# Fitting a helical minibinder to the arginine repressor

A protein surface that mixes charged, polar and oily side chains poses an awkward problem: a binder has to cover the oily parts without leaving the others stranded from both water and a partner. This site on the arginine repressor from Bacillota is such a surface, with leucines and a methionine among lysine, glutamate, arginine and asparagines.

Target sequence: MMRSGRHTTILDIISKMEIETQEELCAELNKQNYKVTQATVSRDIKELRLFKVAGVEKKYKYAYIDEGLNRISPKMQNLFRECVLSMRPAMNQVVIKTLRGNGSNAGMIVDKLNFQEIVGSIAGDDTLLIVTESPEHANVVVEKLNEFLK

Starting binder, 66 residues: STPEQRRTIRETKERIEAVEAALKEMNAELERKKSQAEDPAETAAIIRAFERSLRGLRELLRELQQ

Predicted complex (target, then binder):
Amino acid sequence: MMRSGRHTTILDIISKMEIETQEELCAELNKQNYKVTQATVSRDIKELRLFKVAGVEKKYKYAYIDEGLNRISPKMQNLFRECVLSMRPAMNQVVIKTLRGNGSNAGMIVDKLNFQEIVGSIAGDDTLLIVTESPEHANVVVEKLNEFLK
Amino acid sequence: STPEQRRTIRETKERIEAVEAALKEMNAELERKKSQAEDPAETAAIIRAFERSLRGLRELLRELQQ
């Protein structure tokens, strides 16, 4: 749970820029006077649990799930895993089908994840509809949710 | 019944058992918080959410076994 100044800088970099490779991340950190090797960056990527998603301008970019203020517990992760039957992007939307009576469970957890790409969501009895600004953002949401379910 | 149907039933039963185990653990945590004068509200809300999941799974199992 502790984050170093370098880790905070990494998260800031990937939130502002599409970084596709470890080499690019290493170069950006060195520009900001963190004298790091690729070995250090590779370890940082594992520790921060960064993963790649589709980029808007580049093919891929690093992303992470911010578990800070929302305090997503293993139990909440398990709850989501248990209630979700399927997730599909549809244009700028993501449709999540759930067990009957569990749309609200899915909605609660997605709200706690607080993804930047999400404009809003509506929960029904067995469905959660997530609205994003673009098809690319909807795809990123699905990729982040799939990573959360791992 | 088909092999796929039998597998799905088995998997649903396993998920039910996992949720039941989680509820048992969370109810114990709820009792601990009450005895230590800690705020139980978040744990109670999570318990209610898991109870909804359990009811959904049991309903699915019932439908699969028809």

Every structure and outcome here is computed, and none has been measured in an assay. Each variant makes one or two swaps in the template, the best design so far, and is compared with it. At the outset, the binder's helix 1 meets target K75 and E82, while helix 2 meets target K75, M76, L79 and residues from L99 to N105.

## Helix 2 beside the target's asparagines

The S53M/G56D mutation severely compromises predicted affinity. In the template, binder S53 hydrogen bonds through its backbone to target N102, and G56 grazes the target loop at L99, R100 and N102. The variant has no reliable placement on the target. Both swaps add bulk close to that loop, so crowding is plausible, though either could be responsible.

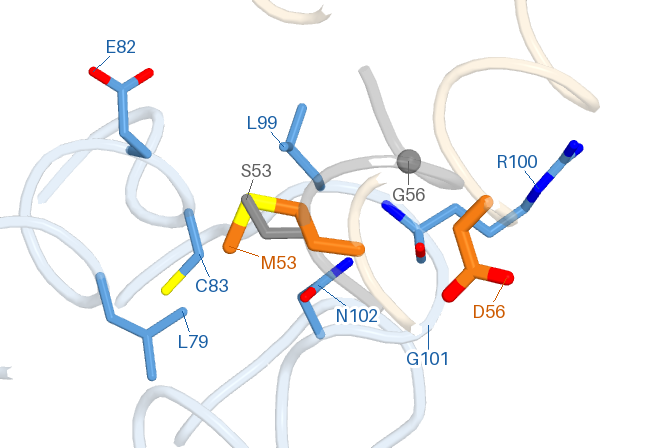
S53M/G56D near target L79, E82, C83 and the L99 to N102 loop, with old side chains in gray, new ones in orange and target residues in blue. Here and below, any dashes link polar atoms that lie close in one sampled model; the discussion ignores those that don't recur across predictions.

The computed ranking places A49L/L60M far below the template. Binder A49 had made a backbone hydrogen bond to target N105, and L60 had brushed target L99. With both swapped, no convincing complex emerges. Leucine may be too large where the helix runs so close to the target, but its effect cannot be separated from that of L60M.

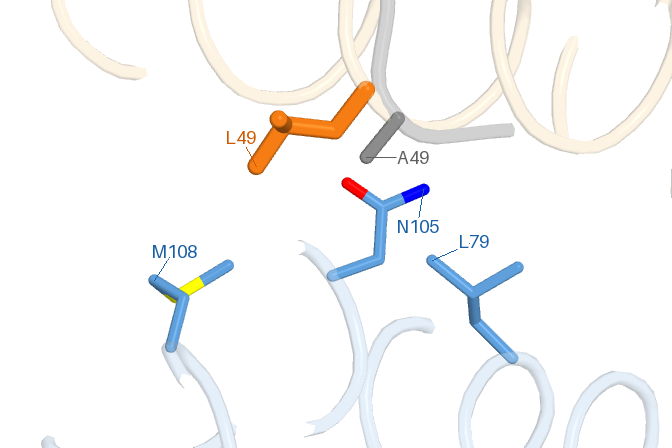
A49L with target L79, N105 and M108.

## Helix 1 along target K75 and E82

Swap in M26Q and the design is predicted to end up a weaker binder. Binder M26 rests against target K75, whereas the glutamine variant cannot be placed with confidence. Lysine has a hydrocarbon stalk beneath its charged tip, which probably suits methionine better than it does a polar amide.

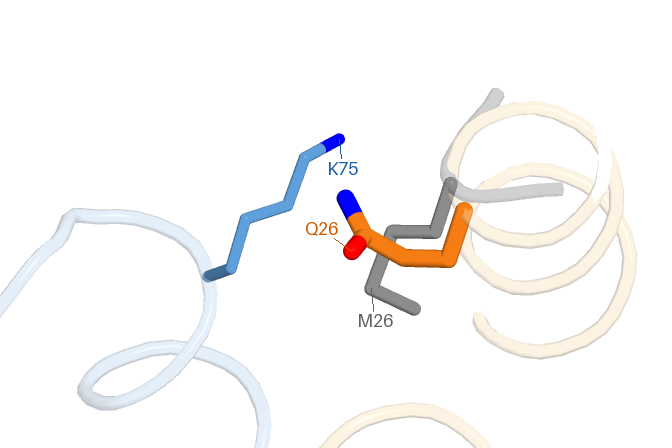
M26Q beside target K75.

Once V19Y/L60V is introduced, modelled binding becomes much weaker. The template has V19 against target E82 and L60 at the fringe of target L99, and the variant's binding position is uncertain. A tyrosine ring might not fit the space that valine occupies, although shortening residue 60 could also matter.

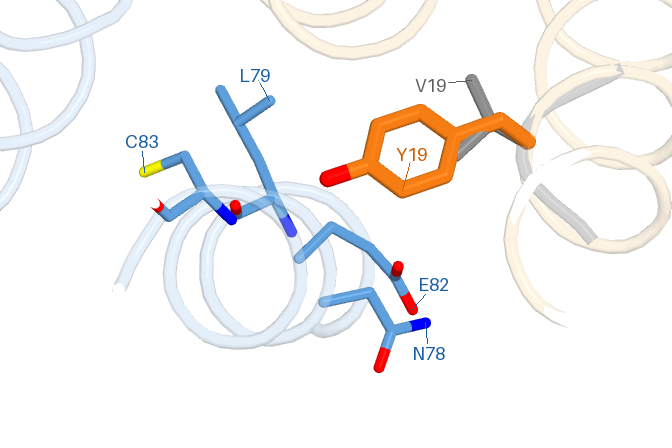
V19Y, with the variant laid onto the template's pose, near target N78, L79, E82 and C83.

## The middle of the interface

The predicted outcome for S53A, compared with the template, is a large gain. Binder residue 53 makes the same backbone hydrogen bond to target N102 before and after, so that contact does not explain it. Alanine favors helices more than serine does, and it has no hydroxyl to strip of water on binding. Either property could contribute. S53A is carried forward in the new template.

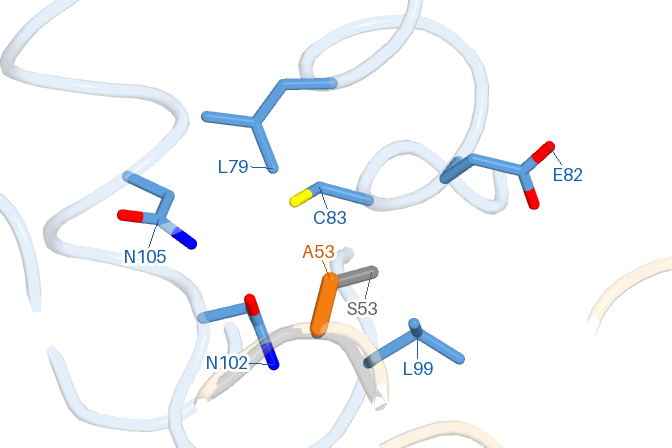
S53A among target L79, E82, C83, L99, N102 and N105.

According to the model, F50H/E59H likely has little effect on binding. Binder H50 lies against target K75 and L79 as the phenylalanine did. H59 stays against target R100, replacing the glutamate's salt bridge with a hydrogen bond. Histidine seems a workable stand-in at both sites, but the template stays as it is.

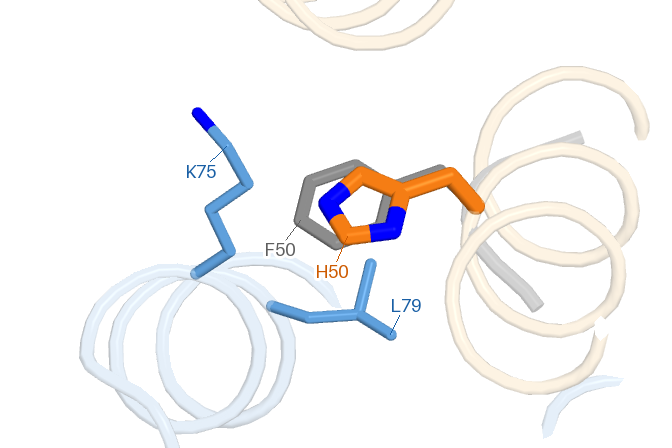
F50H with target K75 and L79.

The E20L/M26L mutation is expected to cut affinity sharply. Binder E20 has no lasting contact with the target, M26 leans on target K75, and the variant yields no trustworthy complex. Branched leucine may lack methionine's reach and flexibility. Trading a glutamate for an oily residue at position 20 could carry its own cost, however.

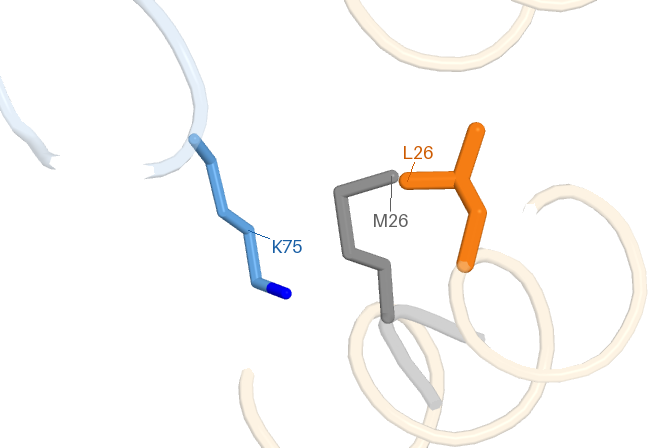
M26L beside target K75, with the variant laid onto the template's pose.

Modelling F50Q against the target places it below the template. Binder F50 had covered target K75 and L79. The binder now sits differently, with Q50 touching target L99 and hydrogen bonding to N102 and the backbone of R100. These new bonds come with a poorer result, which suggests that the ring helps hold the original arrangement.

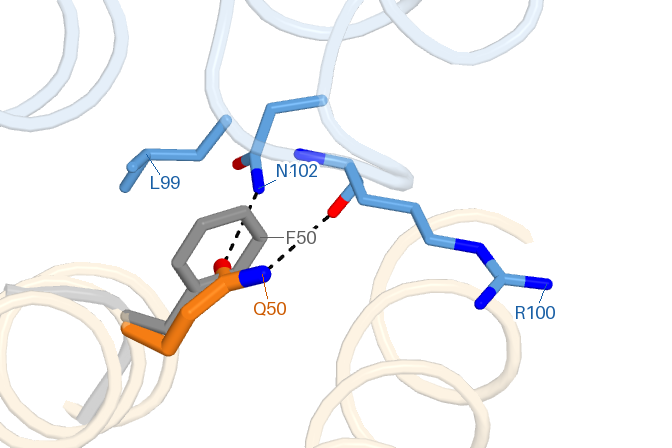
F50Q near target L99, R100 and N102, with the old binder laid onto the new pose.

## Around target M76, E82 and R100

Swap in I46V and the design is predicted to bind much like the template. Binder I46 only skims target M76 in the current template, while V46 settles against it. Exchanging one branched hydrophobic side chain for another apparently changes too little to matter, and isoleucine stays.

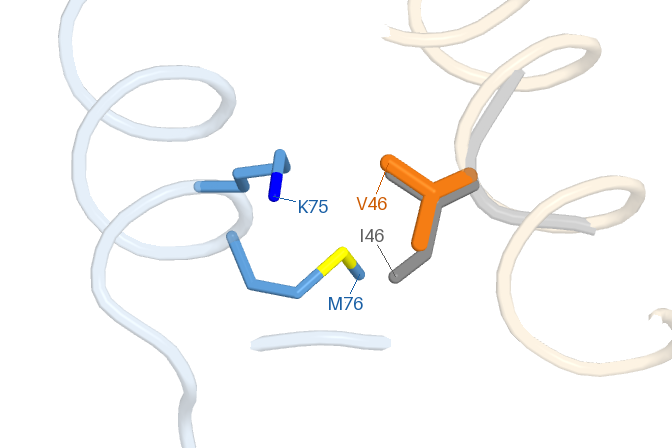
I46V with target K75 and M76.

Once R15K/I46K is introduced, the design becomes a far weaker binder in the prediction. Binder R15 had pressed against target E82, forming a salt bridge and a hydrogen bond to its backbone, while I46 lightly touched target M76. The variant finds no dependable fit. Lysine keeps the charge at 15 but lacks arginine's broad, hydrogen bonding head, and at 46 it puts a charge beside the target's methionine. Either swap could account for the loss.

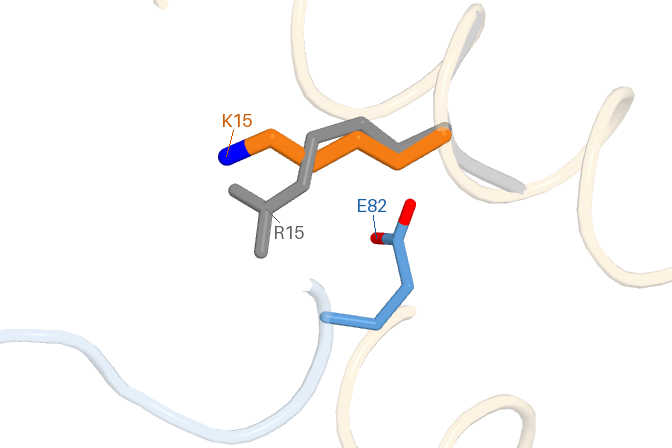
R15K beside target E82, with the variant laid onto the template's pose.

Against the template, the computed outcome for E59W is a wash. Binder E59 lies along target R100 and forms a salt bridge with it, and tryptophan keeps the packing without the charge pair. The bridge may be worth little, or the large ring may make up for it. The swap is not kept.

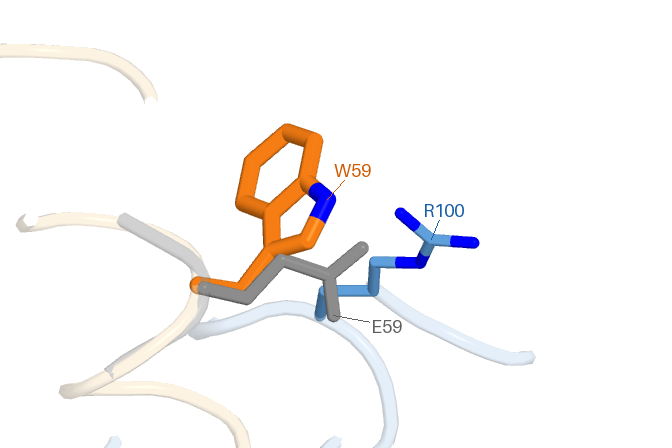
E59W beside target R100.

## Across the target helix from K75 to E82

From what the model says, F50L likely diminishes binding. Where binder F50 rests on target K75 and L79, leucine only just reaches L79. Being hydrophobic is evidently not enough here. Since histidine was tolerated in a paired swap and glutamine was not on its own, a flat ring looks like the useful feature.

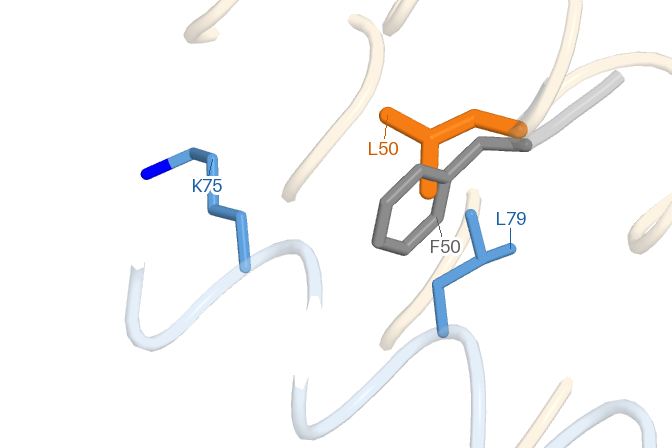
F50L with target K75 and L79.

The R15Y/A49Q mutation greatly reduces predicted affinity. The template engages target E82 through R15 and target N105 through the backbone of A49, but the variant has no well-defined position. Tyrosine cannot replace a salt bridge, and glutamine may crowd a close approach. Both positions have featured in earlier losses, again with a partner swap, so the blame remains unassigned.

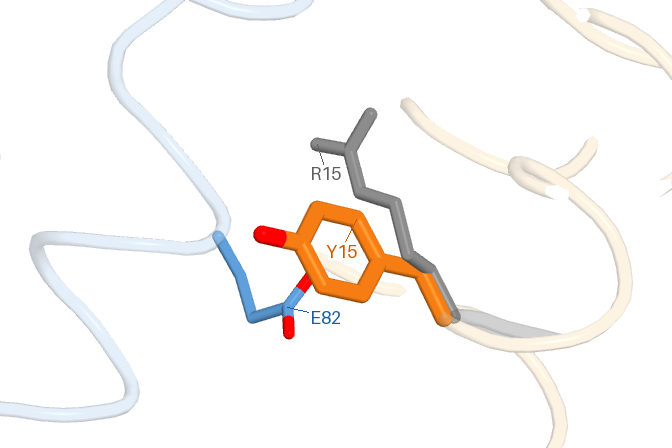
R15Y beside target E82, with the variant laid onto the template's pose.

The computed ranking places A18R/I46F above the template. Binder A18 had no consistent target contact, whereas R18 forms a salt bridge with target E82. On helix 2, F46 lies against target K75 and M76, where isoleucine merely grazed M76. The added charge pair and the broader hydrophobic contact could each help, and both swaps join the template.

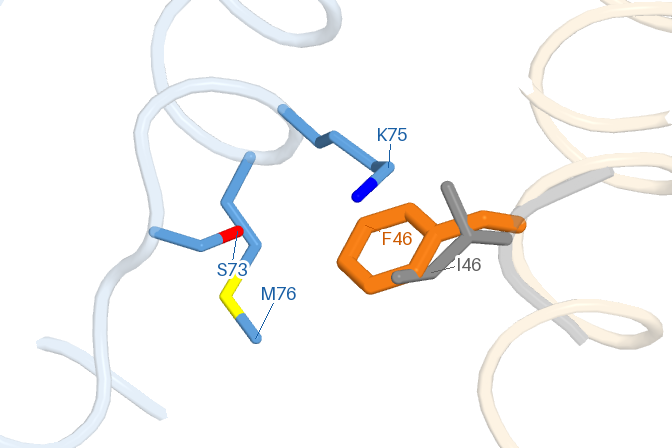
I46F with target S73, K75 and M76.

Swap in E29A/F46S and the design ends up with weaker predicted binding. Binder residue 29 loses its salt bridge to target K75, and S46 hardly reaches target K75 and M76. Binder A49 also loses its packing against target L79. The pair seems to loosen this side of the interface by removing charge pairing and hydrophobic cover together.

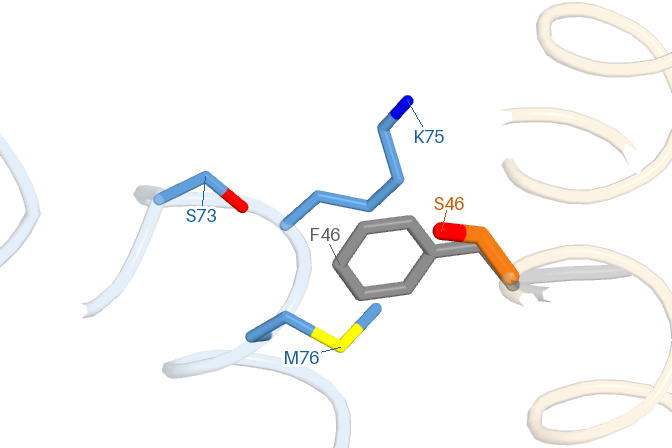
F46S with target S73, K75 and M76.

## Both helices and the target loop

Once A22Y/L57A is introduced, the design is expected to bind more tightly. Binder A22 made no persistent contact, but Y22 reaches target N78 and E82. A57 still touches target L99, as the leucine did. Elsewhere, binder R15 gains packing against target L99, and R18 against target E82. Tyrosine may fill unused space while the smaller residue 57 makes room for R15, though neither swap is tested alone. Both are carried forward.

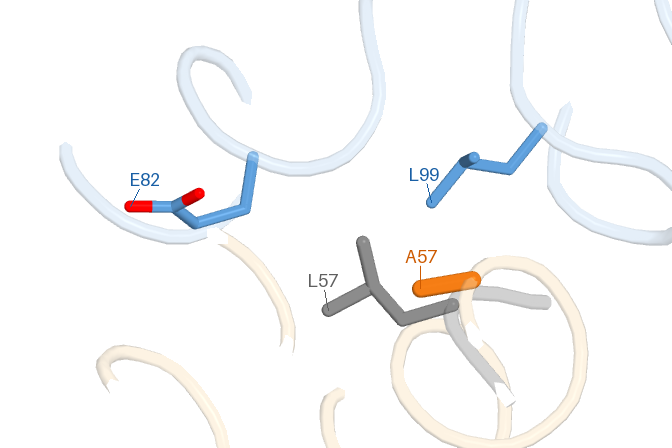
L57A with target E82 and L99.

For F46M/R52N, the predicted result relative to the template is a draw. Binder M46 retains the contacts with target K75 and M76 and adds L79. N52 keeps the backbone hydrogen bond to target N102 and gains one to the backbone of G101, but gives up arginine's packing on those residues and its hydrogen bond to N105. The swaps may each be neutral or may offset one another, and the template is unchanged.

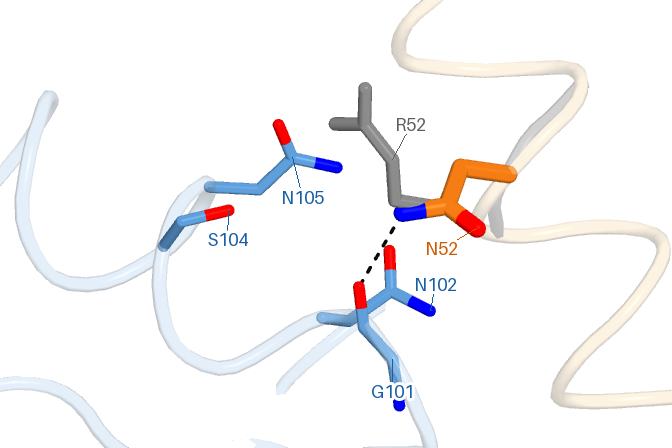
R52N with target G101, N102, S104 and N105.

Going by the model, F46E/A57D likely diminishes binding a great deal. Binder F46 had covered target K75 and M76, and A57 had touched target L99. Now the binder shifts: E46 meets target M76 and M108 and pairs with K112, while D57 has no stable contact. Salt bridges also form from binder E25 to target K75 and from binder E42 to target K112. Meanwhile, binder R15 and V19 lose their packing on target E82, and R15 its hydrogen bond to that backbone. The new charge pairs appear to be poor compensation for disturbing the fit.

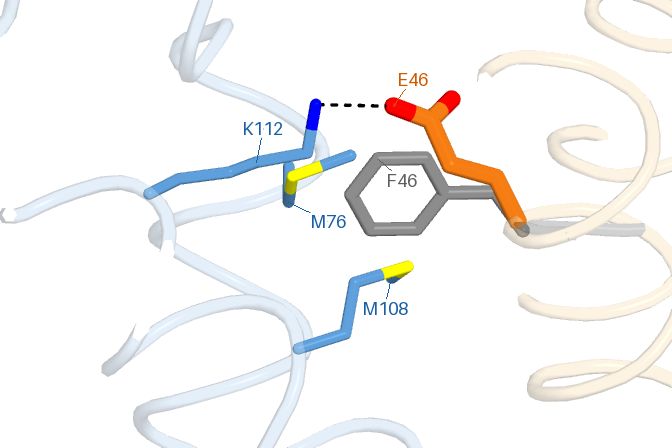
F46E near target M76, M108 and K112, with the old binder laid onto the new pose.

## The whole interface

The best design carries A18R/A22Y/I46F/S53A/L57A. It ranks far above the start, and its interface is predicted with confidence.

Final sequence: STPEQRRTIRETKERIERVEAYLKEMNAELERKKSQAEDPAETAAFIRAFERALRGARELLRELQQ

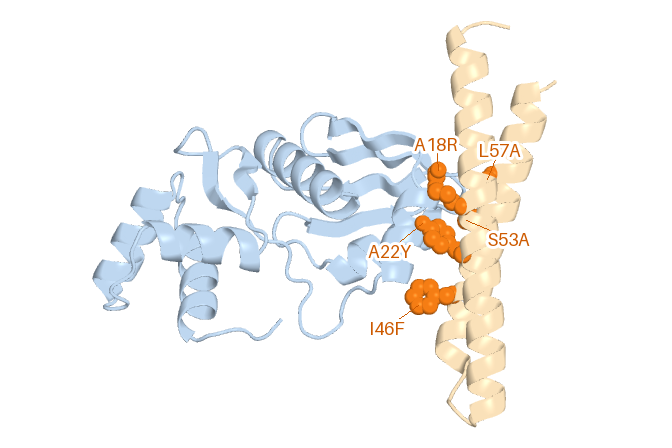
The final complex, with the target in pale blue, the binder in pale orange and side chains that differ from the start as orange spheres.

On binder helix 1, the predictions favor surrounding target E82, with arginines at 15 and 18 for charge pairing, a compact valine at 19, and a tyrosine at 22 that also reaches target N78. Target K75 is met by a flexible methionine at binder position 26 and a glutamate at 29.

On helix 2, they favor a hydrophobic side chain such as phenylalanine or methionine at 46 against target M76, and an aromatic ring at 50 over target K75 and L79. Small residues appear to suit binder positions 49, 53, 56 and 57, with the clearest evidence for alanine at 53. Binder R52, E59 and E63 make polar contacts with the target loop, although 52 and 59 tolerate the alternatives tried.

The single swaps argue against glutamine at 26 and against losing the ring at 50. With less certainty about individual positions, the paired swaps argue against replacing R15, enlarging the side chains at 19, 49 or 53, and placing charges at 46, 56 or 57.